The target is a cyclic di-GMP phosphodiesterase from a Clostridia bacterium.

Target sequence: MQHYCGALGKILSISNKELDEMSLFAMLHDIGKVGINDAILQKPSALTDAEWLEMRKHPEIGFRIAQNNIDLAPISEYILAHHERWDGKGYPRGLKGEEIPILARILAVVDAFDAMTNERIYSKPRSHEAAAEEILRCAGSQFDPQIAQIFVSRVLGM

Starting minibinder: RRLSRREALLAAAAAFVALIVYLERRSPPGARILPTEAEWRRFARFIRRQFPDNPSVLDAFFRLRRRITRPLTLRELRELADEIWRDFRRAERR

Modelled complex:
């Protein structure tokens, strides 16, 4: 996760300060899940609509946690935005396109790739090729299309 | 997946900051707070979920418990968190 975020950030020419923030953000983006009911977090099947409303609170919970520490505050806006979608259909604010902070746009691509290829998350993880195809399919909807394309072509070498 | 020693310490410090925010929401203003066993276990479960295969994060988190020997105010807890965070950032010198 962190090495892909770093590689992508360097290609996109984010600052050294942003690269440091990216590393911390990649590690802690889901910190707000401490505030989500364990039954929802551990549920093996699809969440109900009510359970989804609860789960969707974790970016705001994580934002509050980060705001309460001087060293974490710089990544708080990225934590808040990490479930926004390029098409504006994300949460919690419905940010669209470049309204989404660039570090959150980077993380969205890398986190999806990691989730699809991670044996810890799936008993049958997708191949790197299959995950890359899904990322490109969602370019322009879920993901920033330029960042998705650069990730697949220049970071994954495909 | 394996966090460096520095990364593990920073993750534990961040989890401790999260615990303080949790305590703040559940405590009256000015209260002296001692986190309960259940609260420590709640955040331990979060750590195991977020940092699988990284027992050093959980070890560091539970070492922080030993720094809290009496009920503290939220201000005192925040001061402790700032000190712990700075100590963990400096741990890279080791």
């Amino acid at each position: 996760m962190q090495h892909y975020c770093g590689a992508l950030g360097k290609i996109l020419s984010i600052s050294n300060k942003e690269l440091d923030e990216m590393s911390l953000f990649a590690m802690l983006h889901d910190i707000g899940k401490v505030g989500i009911n364990d039954a929802i977090l551990q549920k093996p099947s699809a969440l109900t609509d009510a359970e989804w409303l609860e789960m969707r609170k974790h970016p705001e919970i994580g934002f509050r946690i980060a705001q309460n520490n001087i060293d974490l505050a710089p990544i708080s806006e990225y934590i808040l935005a990490h479930h926004e979608r390029w098409d504006g259909k994300g949460y919690p604010r419905g940010l669209k396109g470049e309204e989404i902070p660039i570090l959150a746009r980077i993380l969205a691509v890398v986190d999806a790739f990691d989730a699809m290829t991670n044996e810890r998350i799936y008993s049958k993880p997708r191949s790197h090729e299959a995950a890359a195809e899904e990322i490109l399919r969602c370019a322009g909807s879920q993901f920033d299309p330029q960042i998705a394309q650069i990730f697949v072509s220049r970071v994954l070498g495909m | 997946r394996r966090l460096s020693r520095r990364e593990a310490l920073l993750a534990a410090a961040a989890a401790f900051v999260a615990l303080i925010v949790y305590l703040e929401r559940r405590s009256p203003p000015g209260a002296r707070i001692l986190p309960t066993e259940a609260e420590w276990r709640r955040f331990a479960r979060f750590i195991r979920r977020q940092f699988p295969d990284n027992p050093s994060v959980l070890d560091a988190f539970f070492r922080l418990r030993r720094r809290i020997t009496r009920p503290l105010t939220l201000r005192e807890l925040r001061e402790l968190a700032d000190e712990i965070w700075r100590d963990f950032r400096r741990a890279e010198r080791r």

Every structure and every change in binding described here is computed, not measured.

What happens when the binder takes E7D in helix 1, R45K in helix 2 and F51M in a loop?

Prediction: Binding is reduced, so the starting design stays. Asp7 only grazes the target, as Glu7 did, and Lys45 keeps the salt bridge to target Asp38. Met51, however, loses the close contact that Phe51 had with target Met27. That loss is a plausible cause, though the three mutations are not separated.

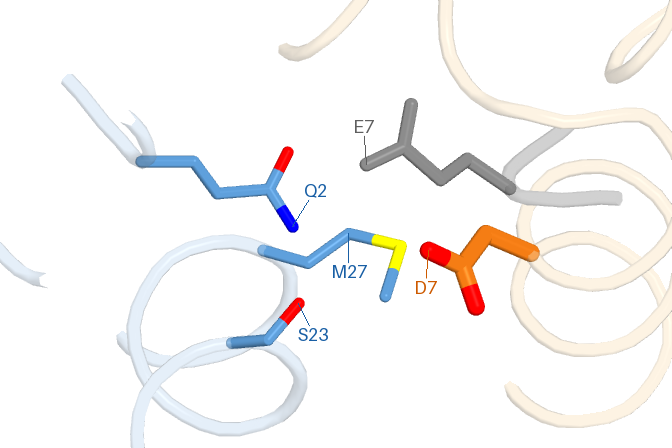
E7D, with the old side chain in gray, the new one in orange, and target Gln2, Ser23 and Met27 in blue. Only one of the repeated predictions is pictured each time, with dashes for its possible hydrogen bonds; the discussion ignores those that don't recur across predictions.

How does helix 1 respond to two aromatic rings, A14Y and A18F?

Prediction: The modelled interface deteriorates sharply. The original Ala14 sits against target Leu28, and Ala18 against target Ile31 and Ile65. With the rings in place, the binder has no reliable position on the target. The helix probably lies too close to this hydrophobic surface to fit one or both.

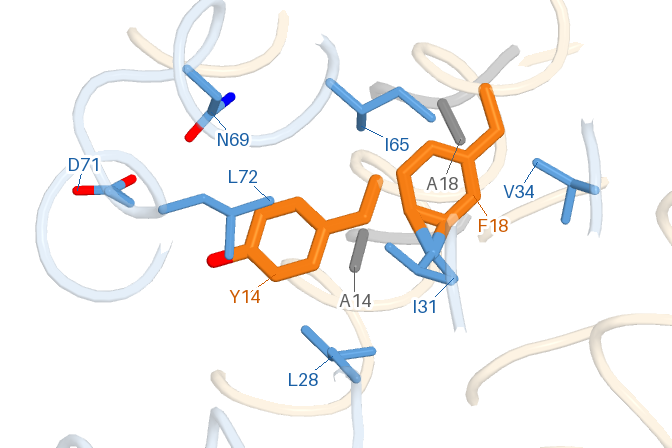
A14Y and A18F among target residues including Leu28, Ile31 and Ile65.

What about R42A and F46L in helix 2, together with F51L in the loop?

Prediction: The combination is computed to be strongly unfavorable. In the starting design, Arg42 hydrogen-bonds to the backbone of target Val34, Phe46 lies across target Asp30, Ile31, Lys33 and Val34, and Phe51 covers target Met27. The variant gives up the hydrogen-bonding group and both rings at once, and its placement is too uncertain to show which matters most.

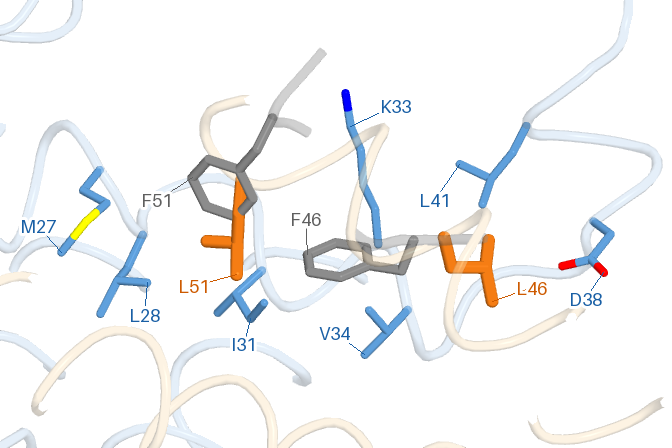
F46L and F51L near target Met27, Leu28, Ile31 and Val34.

What does W85Q do in helix 4?

Prediction: Binding is essentially unchanged, and the mutation is not kept. Trp85 rests on target Asp71 and Leu72, while Gln85 meets target Asn69 and Ile70 and hydrogen-bonds to the latter's backbone. One set of contacts with this target loop seems to substitute for the other.

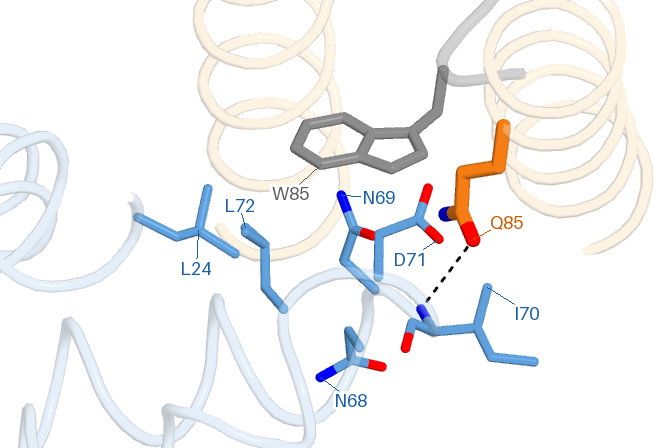
W85Q beside target Asn69, Ile70, Asp71 and Leu72.

How does the loop mutation F51V fare alone?

Prediction: Binding is greatly reduced. Phe51 leans on target Met27, and with valine there the complex can no longer be modelled with confidence. Aromatic rings pair well with methionine, and a short, branched side chain probably cannot span the gap. This fits the earlier losses in variants carrying Met51 or Leu51.

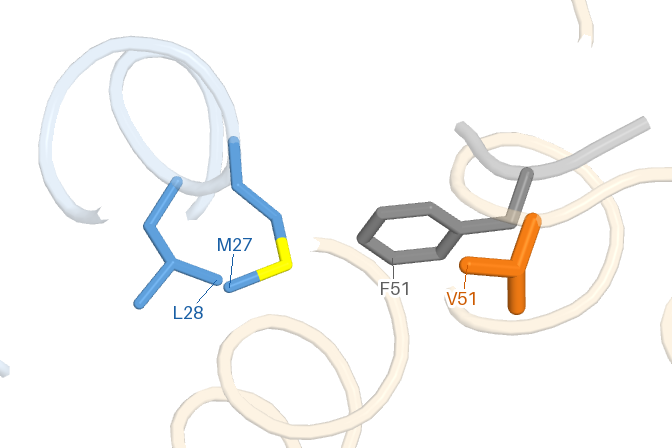
F51V, laid onto the earlier design's pose, with target Met27 and Leu28.

What if three binder arginines go, through R1Y at the N-terminus and R45V and R49L in helix 2?

Prediction: Binding stays about the same, and none of the three is carried forward. Val45 gives up the salt bridge to target Asp38 but touches target Gln42. Leu49 settles against target Leu41, which Arg49 only brushed, and Tyr1 finds target Gln2. The added packing may offset the lost charge pair.

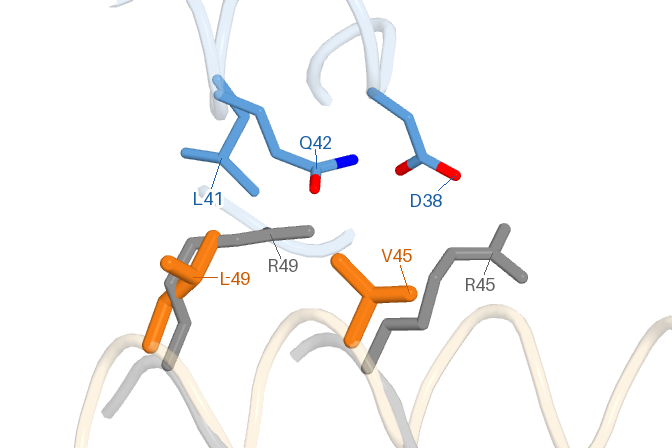
R45V and R49L facing target Asp38, Leu41 and Gln42.

What comes of pairing E7L in helix 1 with D82K in helix 4?

Prediction: The modelled interface deteriorates. Leu7 makes firmer contact with target Met27 than Glu7 did, while Lys82 loses the faint touch that Asp82 had on target Asn69. These small shifts do not explain the decline, but they show that gaining a hydrophobic contact is no guarantee of a better design.

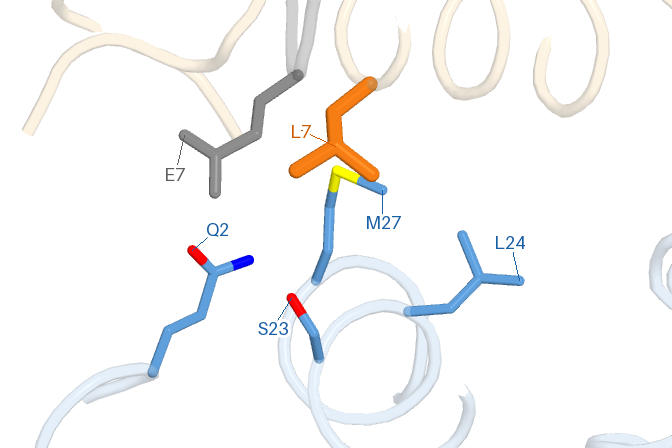
E7L near target Gln2, Ser23, Leu24 and Met27.

Does R49V, by itself in helix 2, make a difference?

Prediction: It is computed to be unfavorable. Arg49 skims target Leu41 and Gln42, whereas Val49 makes no lasting contact. Since leucine here reached Leu41 in a roughly neutral variant, valine may simply be too short, or its branched shape may suit the helix poorly.

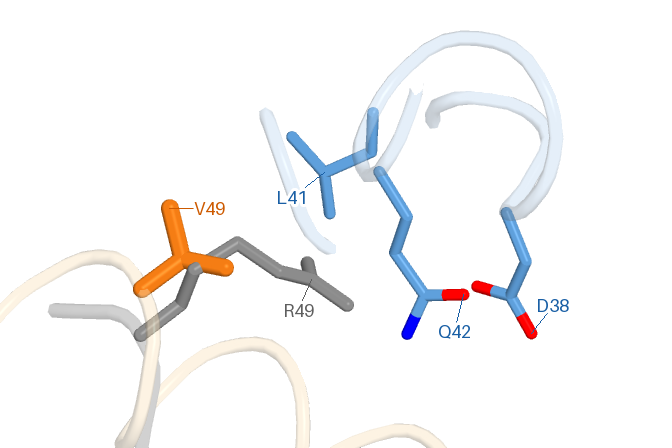
R49V opposite target Asp38, Leu41 and Gln42.

What happens with E7R in helix 1 plus F46M and R49F in helix 2?

Prediction: Binding is severely reduced, and no dependable bound arrangement emerges. Of the binder residues replaced, Glu7 and Arg49 are marginal to the interface, while Phe46 presses on the target helix around Ile31 and Val34. That makes F46M a suspect, though this variant cannot establish it.

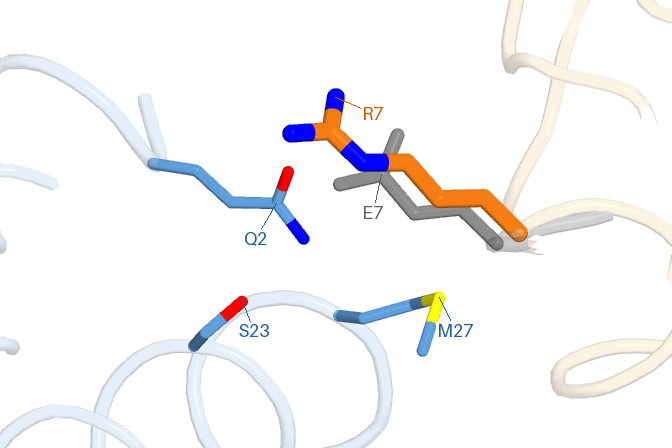
E7R, laid onto the earlier design's pose, with target Gln2, Ser23 and Met27.

And what does E7R do on its own?

Prediction: Binding is about unchanged, so Glu7 stays. Arg7 turns a glancing contact into a hydrogen bond with target Gln2, to no net benefit. The position tolerates a charge reversal, which suggests that the previous variant's loss involves its helix 2 mutations.

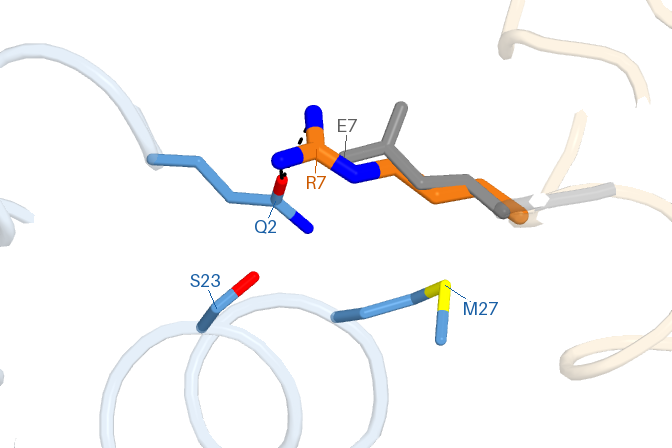
E7R beside target Gln2, Ser23 and Met27.

How about E7K in helix 1, combined with R42F and R45K in helix 2?

Prediction: The modelled interface deteriorates badly, leaving the binder's position unresolved. Phenylalanine's side chain cannot make the hydrogen bond that Arg42 donates to the backbone of target Val34. Position 7 has tolerated a positive charge, and Lys45 has previously held the bridge to target Asp38, so R42F is the likeliest cause, though it is not tested alone.

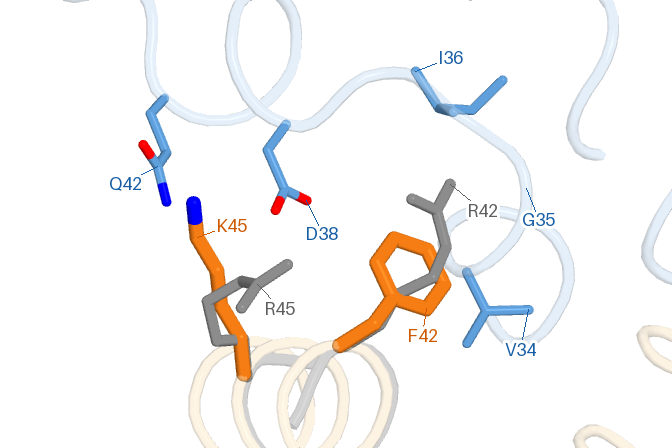
R42F and R45K, laid onto the earlier design's pose, near target Val34, Ile36 and Asp38.

What is the effect of F46M alone in helix 2?

Prediction: Binding is reduced. The Phe46 ring spreads over target Asp30, Ile31, Lys33 and Val34, and the methionine variant cannot be placed with any certainty. Methionine is hydrophobic too, so this patch appears to prefer a broad, rigid ring to a flexible chain.

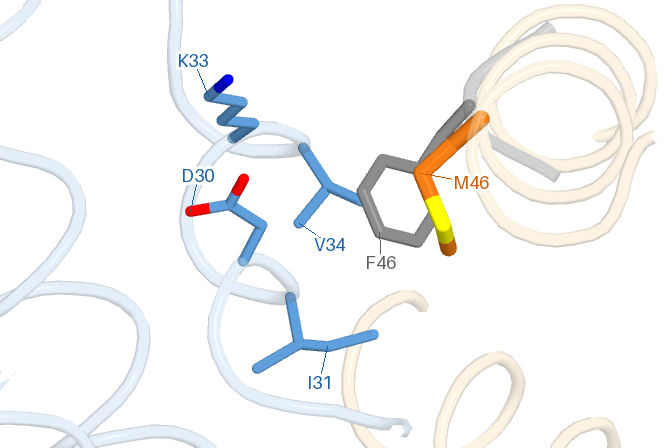
F46M against target Asp30, Ile31, Lys33 and Val34.

What follows from V17Q and E24D in helix 1, together with F46W in helix 2?

Prediction: Binding is improved, and this variant becomes the best design so far. Val17 touched target Asn69 and Leu72, whereas Gln17 lies against target Asn68 and hydrogen-bonds to its backbone. Trp46 keeps a ring on target Val34, and Asp24 loses the slight contact that Glu24 had with Asn68. Elsewhere, binder Arg1 and Leu3 pick up target Gln2 and Met27. The polar side chain at 17 and the larger ring at 46 could both help, but the credit belongs to the set.

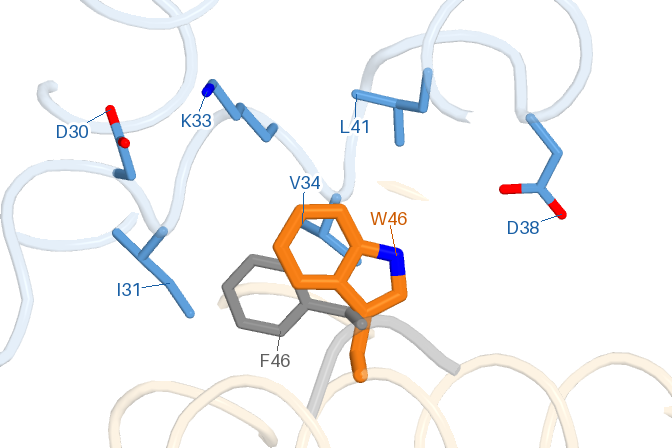
F46W near target residues including Asp30, Ile31, Lys33 and Val34.

On this background, what do L19V in helix 1 and W85Q in helix 4 do?

Prediction: The modelled interface improves, and both mutations are carried forward. Position 19 has no stable contact before or after, and Gln85 gives up the hold that Trp85 had on target Asn69 and Asp71. Binder Leu10 now reaches Asp71 and binder Arg42 rests on target Asp38, while binder Gln17 loses its hydrogen bond. The contacts offer no clear explanation. W85Q was neutral earlier, so either L19V or the changed surroundings may matter.

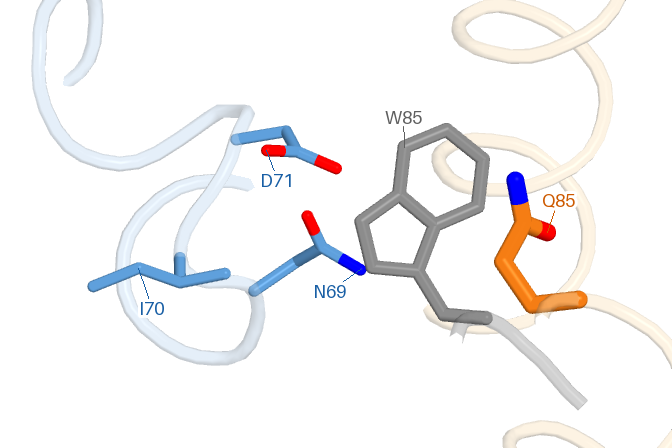
W85Q alongside target Asn69, Ile70 and Asp71.

What does swapping one ring for another, Y22H, do in helix 1?

Prediction: The mutation is computed to be highly unfavorable. Tyr22 only brushes target Val34 and Gly35, and His22 has no persistent contact. Along the same binder helix, Ala11, Ala14 and Arg25 lose their packing against target Met27, Leu28 and Ile61, respectively, although other contacts appear. Tyrosine may help seat the whole helix, a role its own light contact would not reveal.

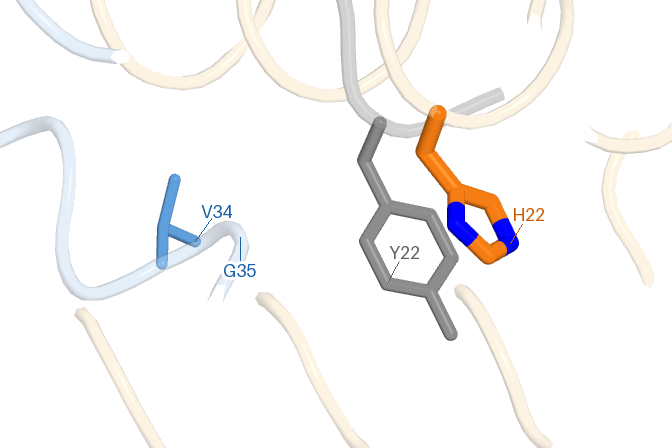
Y22H next to target Val34 and Gly35.

How does the design respond to Q17K and R26P in helix 1, with W46F in helix 2?

Prediction: Binding is sharply reduced, and the modelled complex becomes unreliable. Gln17 had been nestled against target Ile65, Asn68 and Asn69, and Trp46 against target Ile31 and Val34. Arg26 had no regular partner on the target, but proline can disrupt a helix. Lys17 may also fit poorly, or the smaller ring may undo an earlier gain; these effects cannot be told apart.

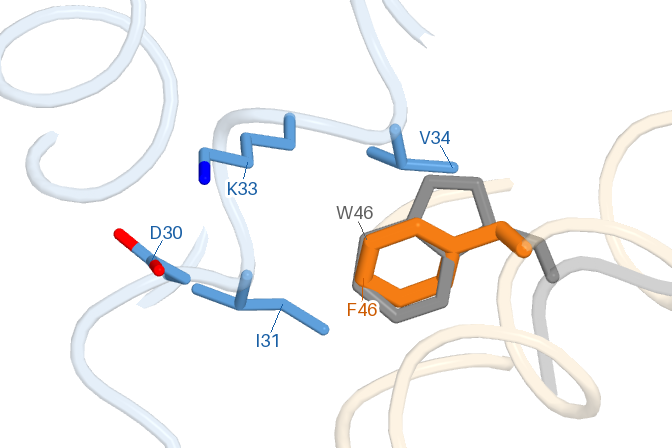
W46F by target Asp30, Ile31, Lys33 and Val34.

What happens when R25M removes a charge from helix 1?

Prediction: The change is computed to be favorable, and it is kept. Arg25 touches target Ile61 but holds its positive charge close to target Arg64. Met25 preserves the Ile61 contact with a long, neutral side chain, and binder Ala14 gains contact with target Ile31. Relief of charge repulsion is the likely reason.

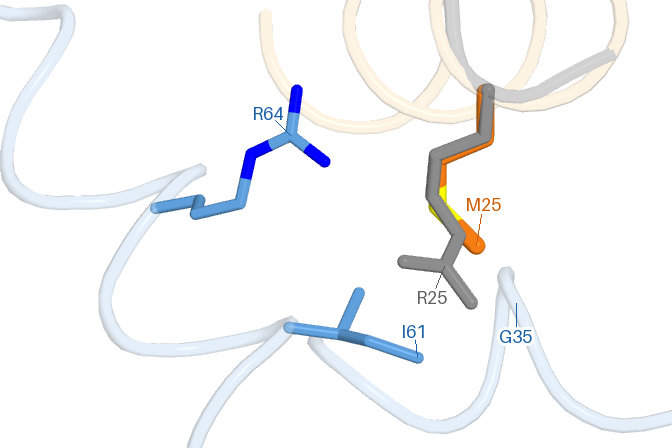
R25M with target Gly35, Ile61 and Arg64.

That variant is the best design overall. It carries V17Q, L19V, E24D, R25M, F46W and W85Q, its interface is modelled with confidence, and its predicted binding is greatly improved over the start.

Final sequence: RRLSRREALLAAAAAFQAVIVYLDMRSPPGARILPTEAEWRRFARWIRRQFPDNPSVLDAFFRLRRRITRPLTLRELRELADEIQRDFRRAERR

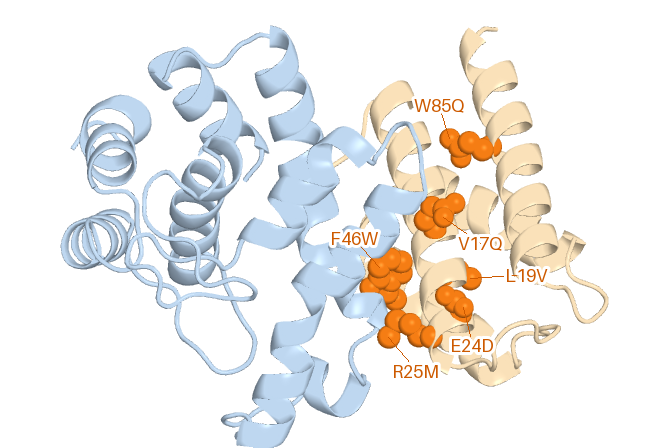
The final complex, with the target in pale blue, the binder in pale orange and the side chains that differ from the start as orange spheres.

Against this target, the predictions favor a binder whose first helix fits closely along a hydrophobic surface. Binder Ala11, Ala14 and Ala18 lie against target Met27, Leu28, Ile31, Val34 and Ile65, flanked by the binder's larger Leu10 and Val21. Binder position 17 accommodates glutamine beside target Asn68, and position 25 does better with methionine than with arginine near target Ile61 and Arg64.

They also favor aromatic side chains in the binder: tryptophan or phenylalanine at 46 over target Ile31 and Val34, phenylalanine at 51 on target Met27, and tyrosine at 22. Complementary charges surround this core in the final model. Binder Arg42 and Arg45 pair with target Asp38, binder Asp24 with target Arg64, and binder Arg89 with target Asp71. Arg42 also hydrogen-bonds to the target backbone and looks harder to replace than Arg45, while binder position 85 does not need its tryptophan.

The changes to avoid, on these predictions, are adding bulky rings at 14 and 18 together, removing the ring at 46 or 51, putting histidine at 22 or valine at 49, and placing a positive charge beside target Arg64.